# Tuning an antibody Fv against a PH domain-containing protein

The target is a PH domain-containing protein from Cyanobacteriota.

Target sequence: MVFKVTSPKFEQEFERWTDALEQAKELVPDCKGIFQEVRILEDGELVWVKDRFHRYPQFMGPGTYNRLARLFLQEDMEAEQVKQDDAS

Starting Fv, with each chain numbered sequentially: VH: EVQLVQSGAEVKKPGSSVKVSCKASGGTFSDSGFSWVRQAPGQGLEWMGVITPALGKINYAQKFQGRVTITADESTSTAYMELSSLRSEDTAVYYCARILTGKDYQSYWGQGTLVTVSS VL: NFMLTQPHSVSESPGKTVTISCTRSSGSIDEFYVQWYQQRPGSAPTTVIYETDKRASGVPDRFSGSIDSSSNSASLTISGLKTEDEADYYCQSFDGSTRYIVFGGGTKLTVL

Predicted complex (target, then binder):
Amino acid sequence: MVFKVTSPKFEQEFERWTDALEQAKELVPDCKGIFQEVRILEDGELVWVKDRFHRYPQFMGPGTYNRLARLFLQEDMEAEQVKQDDAS
Amino acid sequence: EVQLVQSGAEVKKPGSSVKVSCKASGGTFSDSGFSWVRQAPGQGLEWMGVITPALGKINYAQKFQGRVTITADESTSTAYMELSSLRSEDTAVYYCARILTGKDYQSYWGQGTLVTVSS
Amino acid sequence: NFMLTQPHSVSESPGKTVTISCTRSSGSIDEFYVQWYQQRPGSAPTTVIYETDKRASGVPDRFSGSIDSSSNSASLTISGLKTEDEADYYCQSFDGSTRYIVFGGGTKLTVL
């Protein structure tokens, strides 16, 4: 599963949704044209869009619920791993 | 090469409507916004509205809301602006401007279309 | 919801340098790109500066664009003025809250 983050001057692929989302959020402030936006594509399908006009990102395409569920589960697992590493 | 060619000058009576076309060539039509801007004689540029065909989004300046309709036809690479309930103060040159949304965020202008509203 | 204010006119001699200002009334000038358009008499506007400081294709390097956050303004600077530079110049930006395209009032440049 490949997540591709694109903006007018950036393009990179990621294996994990959460890494793609983190990069995409960092790019949004650089979209200084009225039609410029940051996109995330999952295996070529547009699944996330953010520009500087809308307050919230748009999630789209089949499987949006499953992508959000994976995001929450992955973040929970990573948070638990960081706590274990810090305690040891 | 990006080029925009607009339809010819028109003379209209008050109360009628006008529809101006703007045919685009070069680049990908769906990766553009199309803005409409008019200029009355001796005056500055006045923005009317914009359409982004790939996003299906249209935004009109408040002054023209309810009188202007902006559309696009991807199959002919043509954008349109229709202004209704024409008045003498609508006499102006009407321009389309193509805004590229990629890494070169640049605008290209049509040659302009003179619309004269008189009885 | 904001205005872009330009001087109504500026003039300067051939070979000299002129700067045309474009001041944003509220919010930050660096929020969105600023474009500059040149309109010679009887002609359609053409882009001279896009993305705030980039020259459009075919525009001489004596044209430059910049912004100054302290004065909340953009500037078009033309060095080595030529008589062919005599034109109206418009700045343009974008209002993020309304999604409007905003033009300045225009500046008539006279080359004397």

Every structure and binding outcome here is computed rather than measured.

## 1. Heavy T101P

Q: Heavy Thr101, in CDR-H3, rests against target Phe35. Does T101P hurt binding?

A: Yes, predicted binding suffers, and the start remains the working design. The candidate has no reliable pose, so contacts cannot explain the loss.

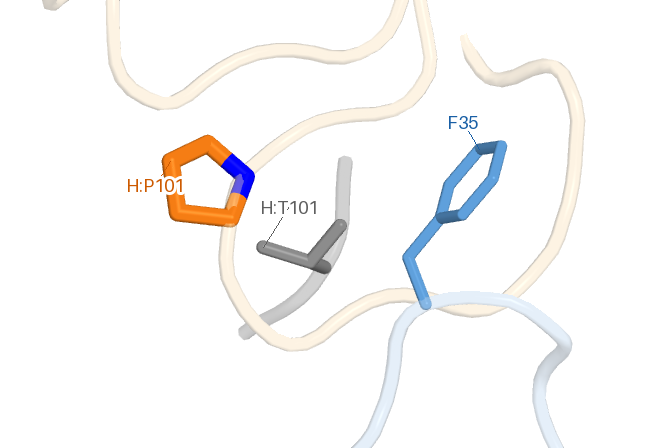
Heavy T101P, overlaid on the earlier pose, with the old side chain gray, the new one orange and target Phe35 blue. Each close-up shows one of several predicted models, with close polar atoms joined by dashes; the text goes by what most predictions agree on, which may be fewer bonds.

## 2. Heavy K57Q

Q: Heavy Lys57, in CDR-H2, only grazes target His54. Can I order K57Q without worrying about losing binding?

A: Yes, binding is predicted to improve, and K57Q joins the working design. Glutamine makes no lasting target contact, so the reason is unclear; removing a peripheral positive charge may help.

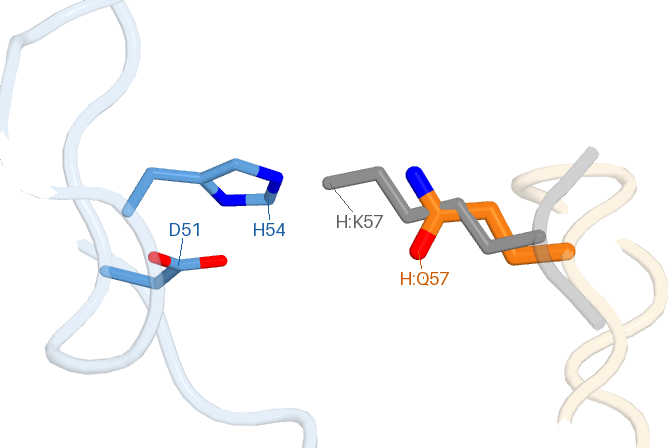
Heavy K57Q with target Asp51 and His54.

## 3. Light F94V

Q: Light Phe94, in CDR-L3, touches target Ile34. What does F94V do to affinity?

A: It raises predicted affinity greatly and is carried forward. Valine meets target Ile34 and Phe53. Light Arg99 now lies against target Ile34, hydrogen-bonds to its backbone and forms a salt bridge with target Asp51, although heavy Gly102 loses its backbone hydrogen bond to target Gln36. The smaller hydrophobic side chain probably lets CDR-L3 settle closer.

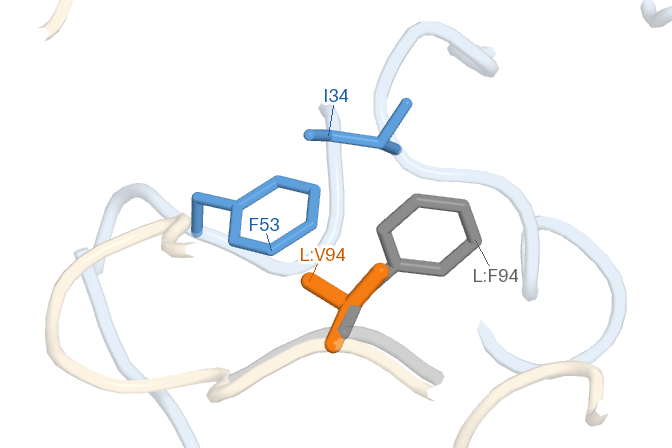
Light F94V with target Ile34 and Phe53, the old binder overlaid on the new pose.

## 4. Heavy G102N

Q: Heavy Gly102, in CDR-H3, brushes target Pro8 and Gln36. Would G102N be a step backward?

A: No, the prediction is more like standing still, and glycine stays. Asparagine contacts target Pro8 and hydrogen-bonds to the target Glu37 backbone, perhaps only repaying the cost of shedding its water.

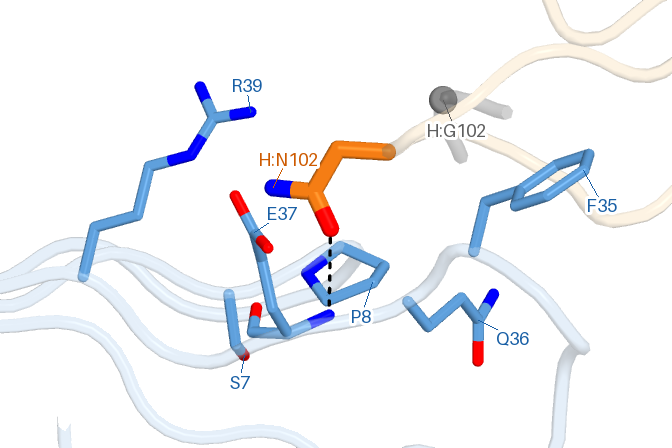
Heavy G102N with target Pro8, Gln36 and Glu37.

## 5. Light Y33E

Q: Light Tyr33, in CDR-L1, lies against target Lys32 and Gly33 and hydrogen-bonds to that lysine, backbone to backbone. Does Y33E hurt binding?

A: Yes, modelled binding weakens, so tyrosine stays. The same contacts persist and do not explain the drop. An aromatic ring may cover this patch better than a carboxylate.

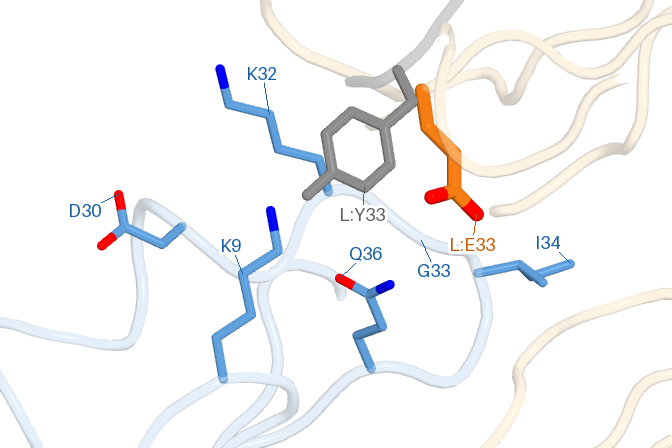
Light Y33E with target Asp30, Lys32 and Gly33.

## 6. Light E31A, Y33S and V94W

Q: Light Glu31, in CDR-L1, holds target Arg52 by a salt bridge and a backbone hydrogen bond. Light Tyr33 covers target Lys32 and Gly33, and light Val94 meets target Ile34 and Phe53. Can I safely order E31A, Y33S and V94W together?

A: No, predicted binding drops sharply, and none is kept. Alanine and serine preserve the backbone bonds but lose the salt bridge and ring packing, while tryptophan touches only target Ile34. Light Glu51 also trades its salt bridge with target Lys9 for a hydrogen bond to target Gln36. Several losses probably add up.

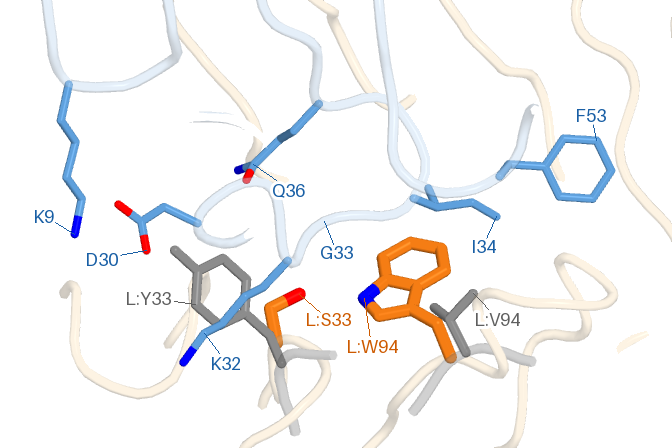
Light Y33S and V94W with target Lys32, Gly33, Ile34 and Phe53.

## 7. Light R99F

Q: Light Arg99, in CDR-L3, touches target Ile34 and Phe53, bonds to the former's backbone and pairs with target Asp51. What does R99F do to affinity?

A: It lowers predicted affinity steeply, so arginine stays. Phenylalanine meets target Phe35 and Phe53, but both polar links vanish, the pose shifts and light Val94 leaves target Ile34. Hydrophobic contact alone apparently cannot replace arginine.

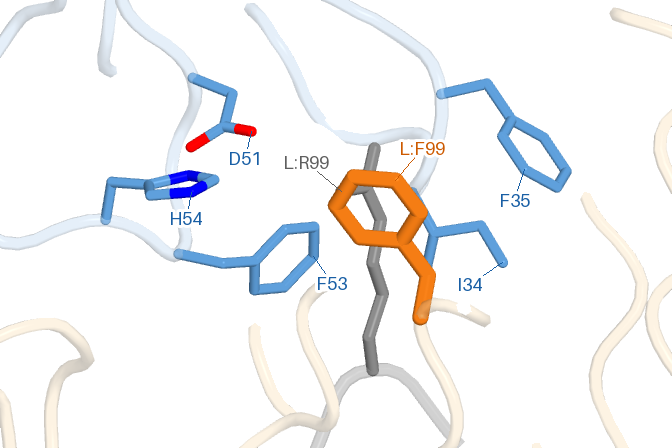
Light R99F with target Ile34, Phe35, Asp51 and Phe53.

## 8. Light E31R, F32Y and R99F

Q: Light Glu31 pairs with target Arg52, and light Arg99 with target Asp51. Light Phe32, in CDR-L1, nestles against target Lys32, Arg52 and Phe53. Would E31R, F32Y and R99F be a step backward?

A: Yes, computed binding worsens greatly, and the candidate is dropped. No dependable pose emerges. R99F is damaging alone, and E31R may add repulsion from target Arg52.

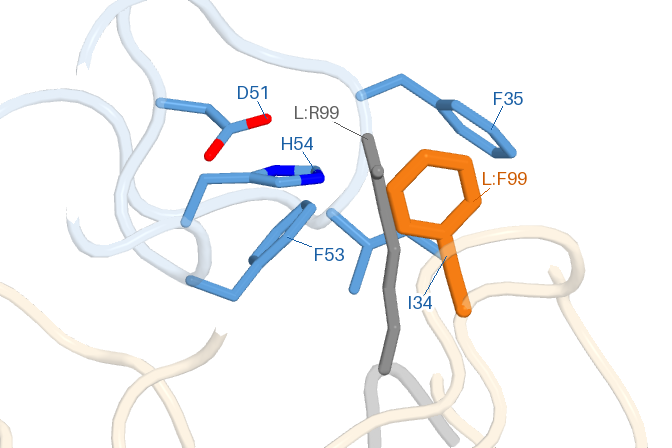
Light R99F with target Ile34, Asp51 and Phe53.

## 9. Heavy T101P, light Y33N and light R99K

Q: Heavy Thr101 touches target Phe35; light Tyr33 covers target Lys32 and Gly33; light Arg99 engages target Ile34, Asp51 and Phe53. Do T101P, Y33N and R99K hurt binding?

A: Yes, severely in the prediction, and the working design stands. The candidate cannot be placed reliably, so it is unclear which mutation matters most, or whether lysine could stand in for arginine.

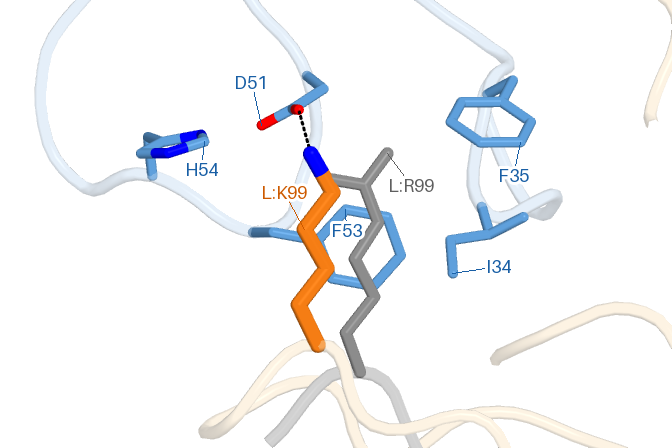
Light R99K with target Ile34, Asp51 and Phe53.

## 10. Heavy G33R, V50A and G102R

Q: Heavy Gly33, in CDR-H1, grazes target Phe35, which heavy Val50 presses from CDR-H2. Heavy Gly102 skims target Pro8 and Gln36. Can I order G33R, V50A and G102R without losing binding?

A: No, a large loss is expected, and none is adopted. The pose is uncertain. Two arginines replacing glycines may crowd the interface, while alanine offers less hydrophobic surface.

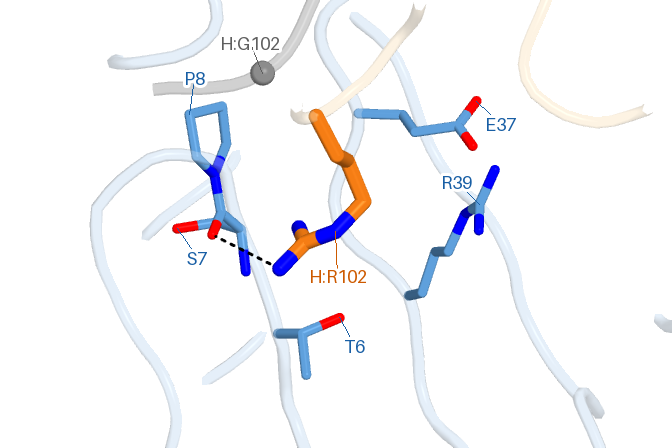
Heavy G102R with target Pro8, Glu37 and Arg39.

## 11. Heavy Y105L, light V94I and light G96N

Q: Heavy Tyr105, in CDR-H3, covers target Gly33 and Ile34 and hydrogen-bonds to the latter's backbone. In CDR-L3, light Val94 meets target Ile34 and Phe53, and light Gly96 brushes target Arg52 and Phe53. What do Y105L, V94I and G96N do to affinity?

A: They lower modelled affinity greatly and are discarded. Leucine exchanges tyrosine's contacts for target Gln36, isoleucine adds target Gly33, and asparagine remains marginal. Losing the ring is a plausible cause, though it is not tested alone.

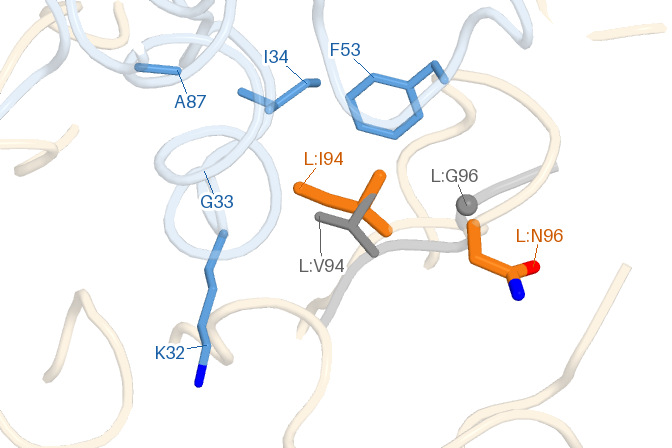
Light V94I and G96N with target Gly33, Ile34 and Phe53.

## 12. Heavy G33I

Q: Heavy Gly33 just reaches target Phe35. Would G33I be a step backward?

A: Yes, a large one in predicted binding, so glycine stays. Isoleucine, heavy Gln57 and light Arg99 all meet target Phe35, but heavy Ile99 and Thr101 lose it, and light Val94 loses target Ile34. The added bulk probably displaces the target's ring from its niche.

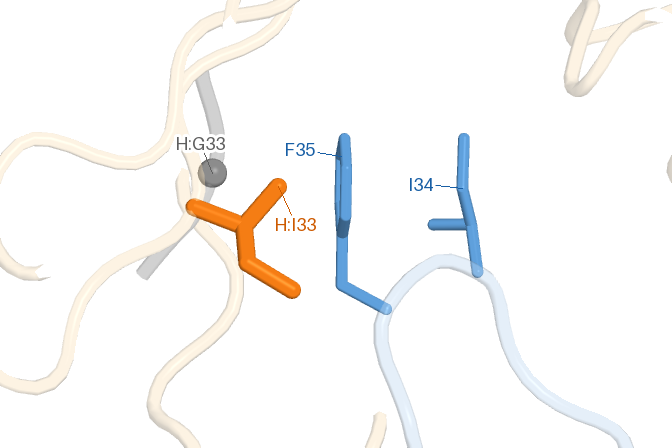
Heavy G33I with target Ile34 and Phe35.

## 13. Heavy T52S, T101P and S107T

Q: Heavy Thr52, in CDR-H2, and heavy Thr101 both touch target Phe35. Heavy Ser107, in CDR-H3, has no consistent target partner. Do T52S, T101P and S107T hurt binding?

A: No, they help predicted binding, and all three enter the working design. Serine and proline keep target Phe35, joined by heavy Leu55 and light Arg99, while heavy Thr107 stays out of contact. The backbones of heavy Pro101 and Gly102 hydrogen-bond to target Gln36. Heavy Ile99 leaves target Phe35, and light Arg99 loses its hydrogen bond to target Ile34.

Since T101P alone is unfavorable in the starting design, its effect seems to depend on context. The accompanying or earlier mutations may accommodate a stiffer loop.

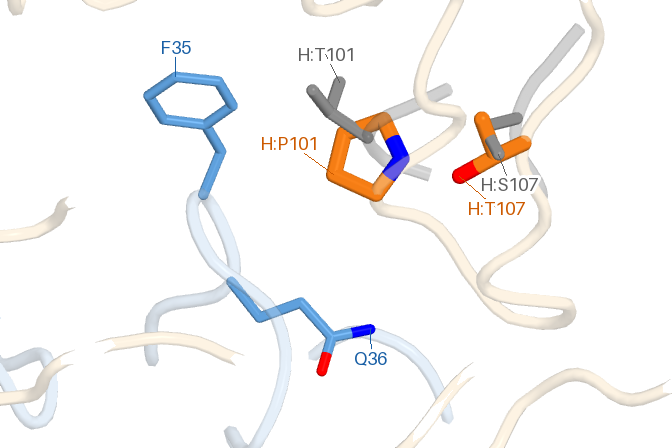
Heavy T101P and S107T with target Phe35 and Gln36.

## 14. Heavy V50A, light Y33S and light E51Y

Q: Heavy Val50 touches target Phe35, light Tyr33 covers target Lys32 and Gly33, and light Glu51, in CDR-L2, pairs with target Lys9. Can I safely order V50A, Y33S and E51Y?

A: No, computed binding falls far, and the working design is unchanged. In a shifted pose, serine gains hydrogen bonds and the new tyrosine meets target Pro8, Lys9 and Gln36. However, the salt bridge to target Lys9 and the old ring's packing disappear, and heavy Leu55 leaves target Phe35. The new contacts seemingly cannot compensate.

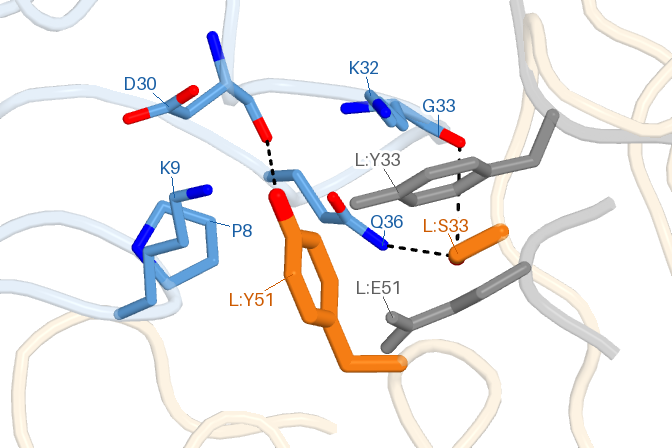
Light Y33S and E51Y with target Pro8, Lys9, Lys32 and Gln36.

## 15. Light Y33W

Q: Light Tyr33 still lies over target Lys32 and Gly33. What does Y33W do to affinity?

A: Nothing meaningful; predicted affinity holds steady, and tyrosine stays. Tryptophan keeps the packing and backbone bond with target Lys32, loses target Gly33 and hydrogen-bonds to target Gln36. Alongside Y33E, this suggests a preference for aromatic rings.

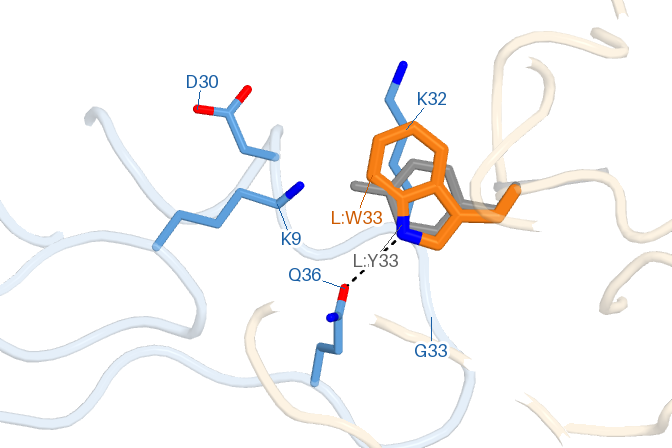
Light Y33W with target Lys32, Gly33 and Gln36.

## 16. Light E31Q

Q: Light Glu31 hydrogen-bonds through its backbone to target Arg52. Would E31Q be a step backward?

A: Yes, predicted binding worsens greatly, so glutamate stays. The binder takes a different pose, with glutamine bonded backbone to backbone with target Arg55. The negative charge may help position CDR-L1, as the previous working design's salt bridge to target Arg52 suggests.

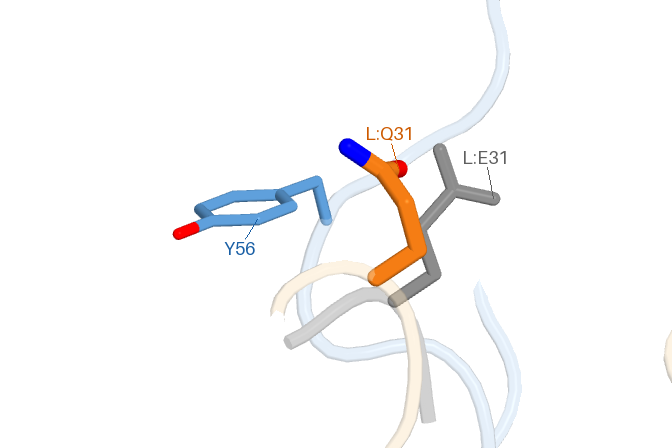
Light E31Q with target Tyr56, the old binder overlaid on the new pose.

## 17. Light F32Y, E51D and R99F

Q: Light Phe32 contacts target Lys32, Arg52 and Phe53. Light Glu51 pairs with target Lys9, and light Arg99 engages target Ile34, Phe35, Asp51 and Phe53. Do F32Y, E51D and R99F hurt binding?

A: Yes, modelled binding is far weaker, and none is retained. There is no trustworthy pose to read. R99F could account for the loss, leaving the other two unresolved.

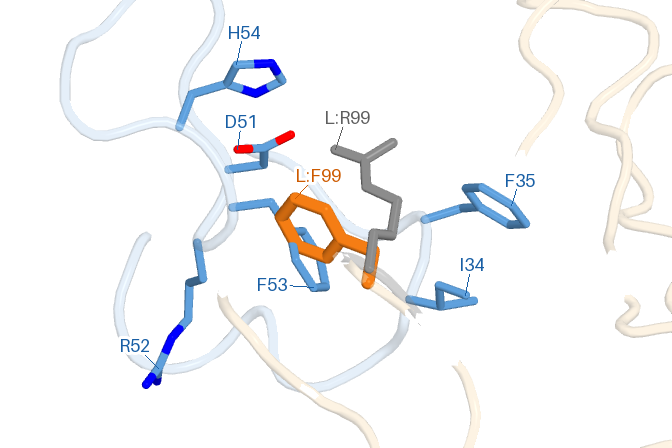
Light R99F, overlaid on the earlier pose, with target Ile34, Phe35, Asp51 and Phe53.

## 18. Heavy Y105F

Q: Heavy Tyr105 lies against target Gly33, Ile34 and Gln36 and hydrogen-bonds to the isoleucine's backbone. Can I order Y105F without losing binding?

A: Yes, binding is expected to hold steady, though the working design keeps tyrosine. Phenylalanine preserves the packing without the hydrogen bond, suggesting that the ring matters more than the hydroxyl.

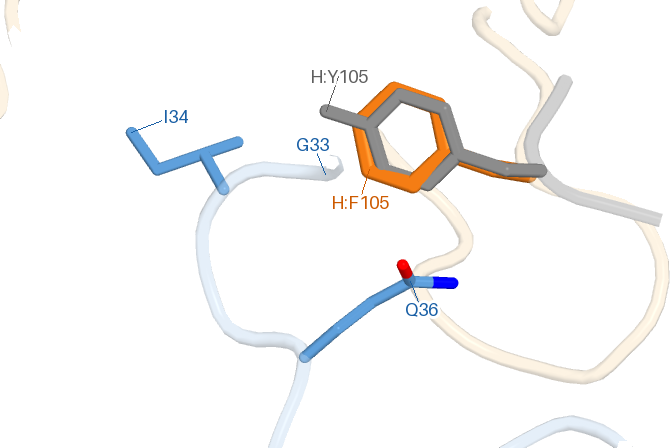
Heavy Y105F with target Gly33, Ile34 and Gln36.

## What this target wants

The best design is candidate 13, carrying heavy T52S, K57Q, T101P and S107T with light F94V. Its predicted binding is far better than the start's, and its interface is modelled with confidence.

Final sequence: VH: EVQLVQSGAEVKKPGSSVKVSCKASGGTFSDSGFSWVRQAPGQGLEWMGVISPALGQINYAQKFQGRVTITADESTSTAYMELSSLRSEDTAVYYCARILPGKDYQTYWGQGTLVTVSS VL: NFMLTQPHSVSESPGKTVTISCTRSSGSIDEFYVQWYQQRPGSAPTTVIYETDKRASGVPDRFSGSIDSSSNSASLTISGLKTEDEADYYCQSVDGSTRYIVFGGGTKLTVL

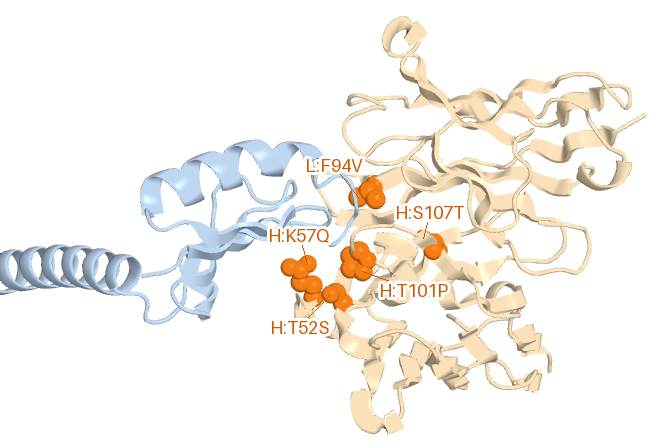
The final complex, with the target pale blue, the binder pale orange and side chains that differ from the start as orange spheres.

The predictions favor a close, largely hydrophobic fit around target Ile34, Phe35 and Phe53. Heavy Val50, Ser52, Leu55 and Pro101 surround target Phe35, with heavy Gly33 apparently leaving room; the serine and proline are supported only in combination. Compact valine suits light position 94, and aromatic rings suit light 33 and heavy 105. Light Phe32 covers target Lys32, Arg52 and Phe53, though it is never varied alone.

Around this core, the predictions favor complementary charges: light Arg99 at target Asp51, light Glu31 near target Arg52 and, less certainly, light Glu51 at target Lys9. Neutral glutamine is preferred to lysine at heavy 57. They argue against removing the charge at light 31 or 99, adding bulk at heavy 33, placing a large ring at light 94, or giving up the ring at light 33.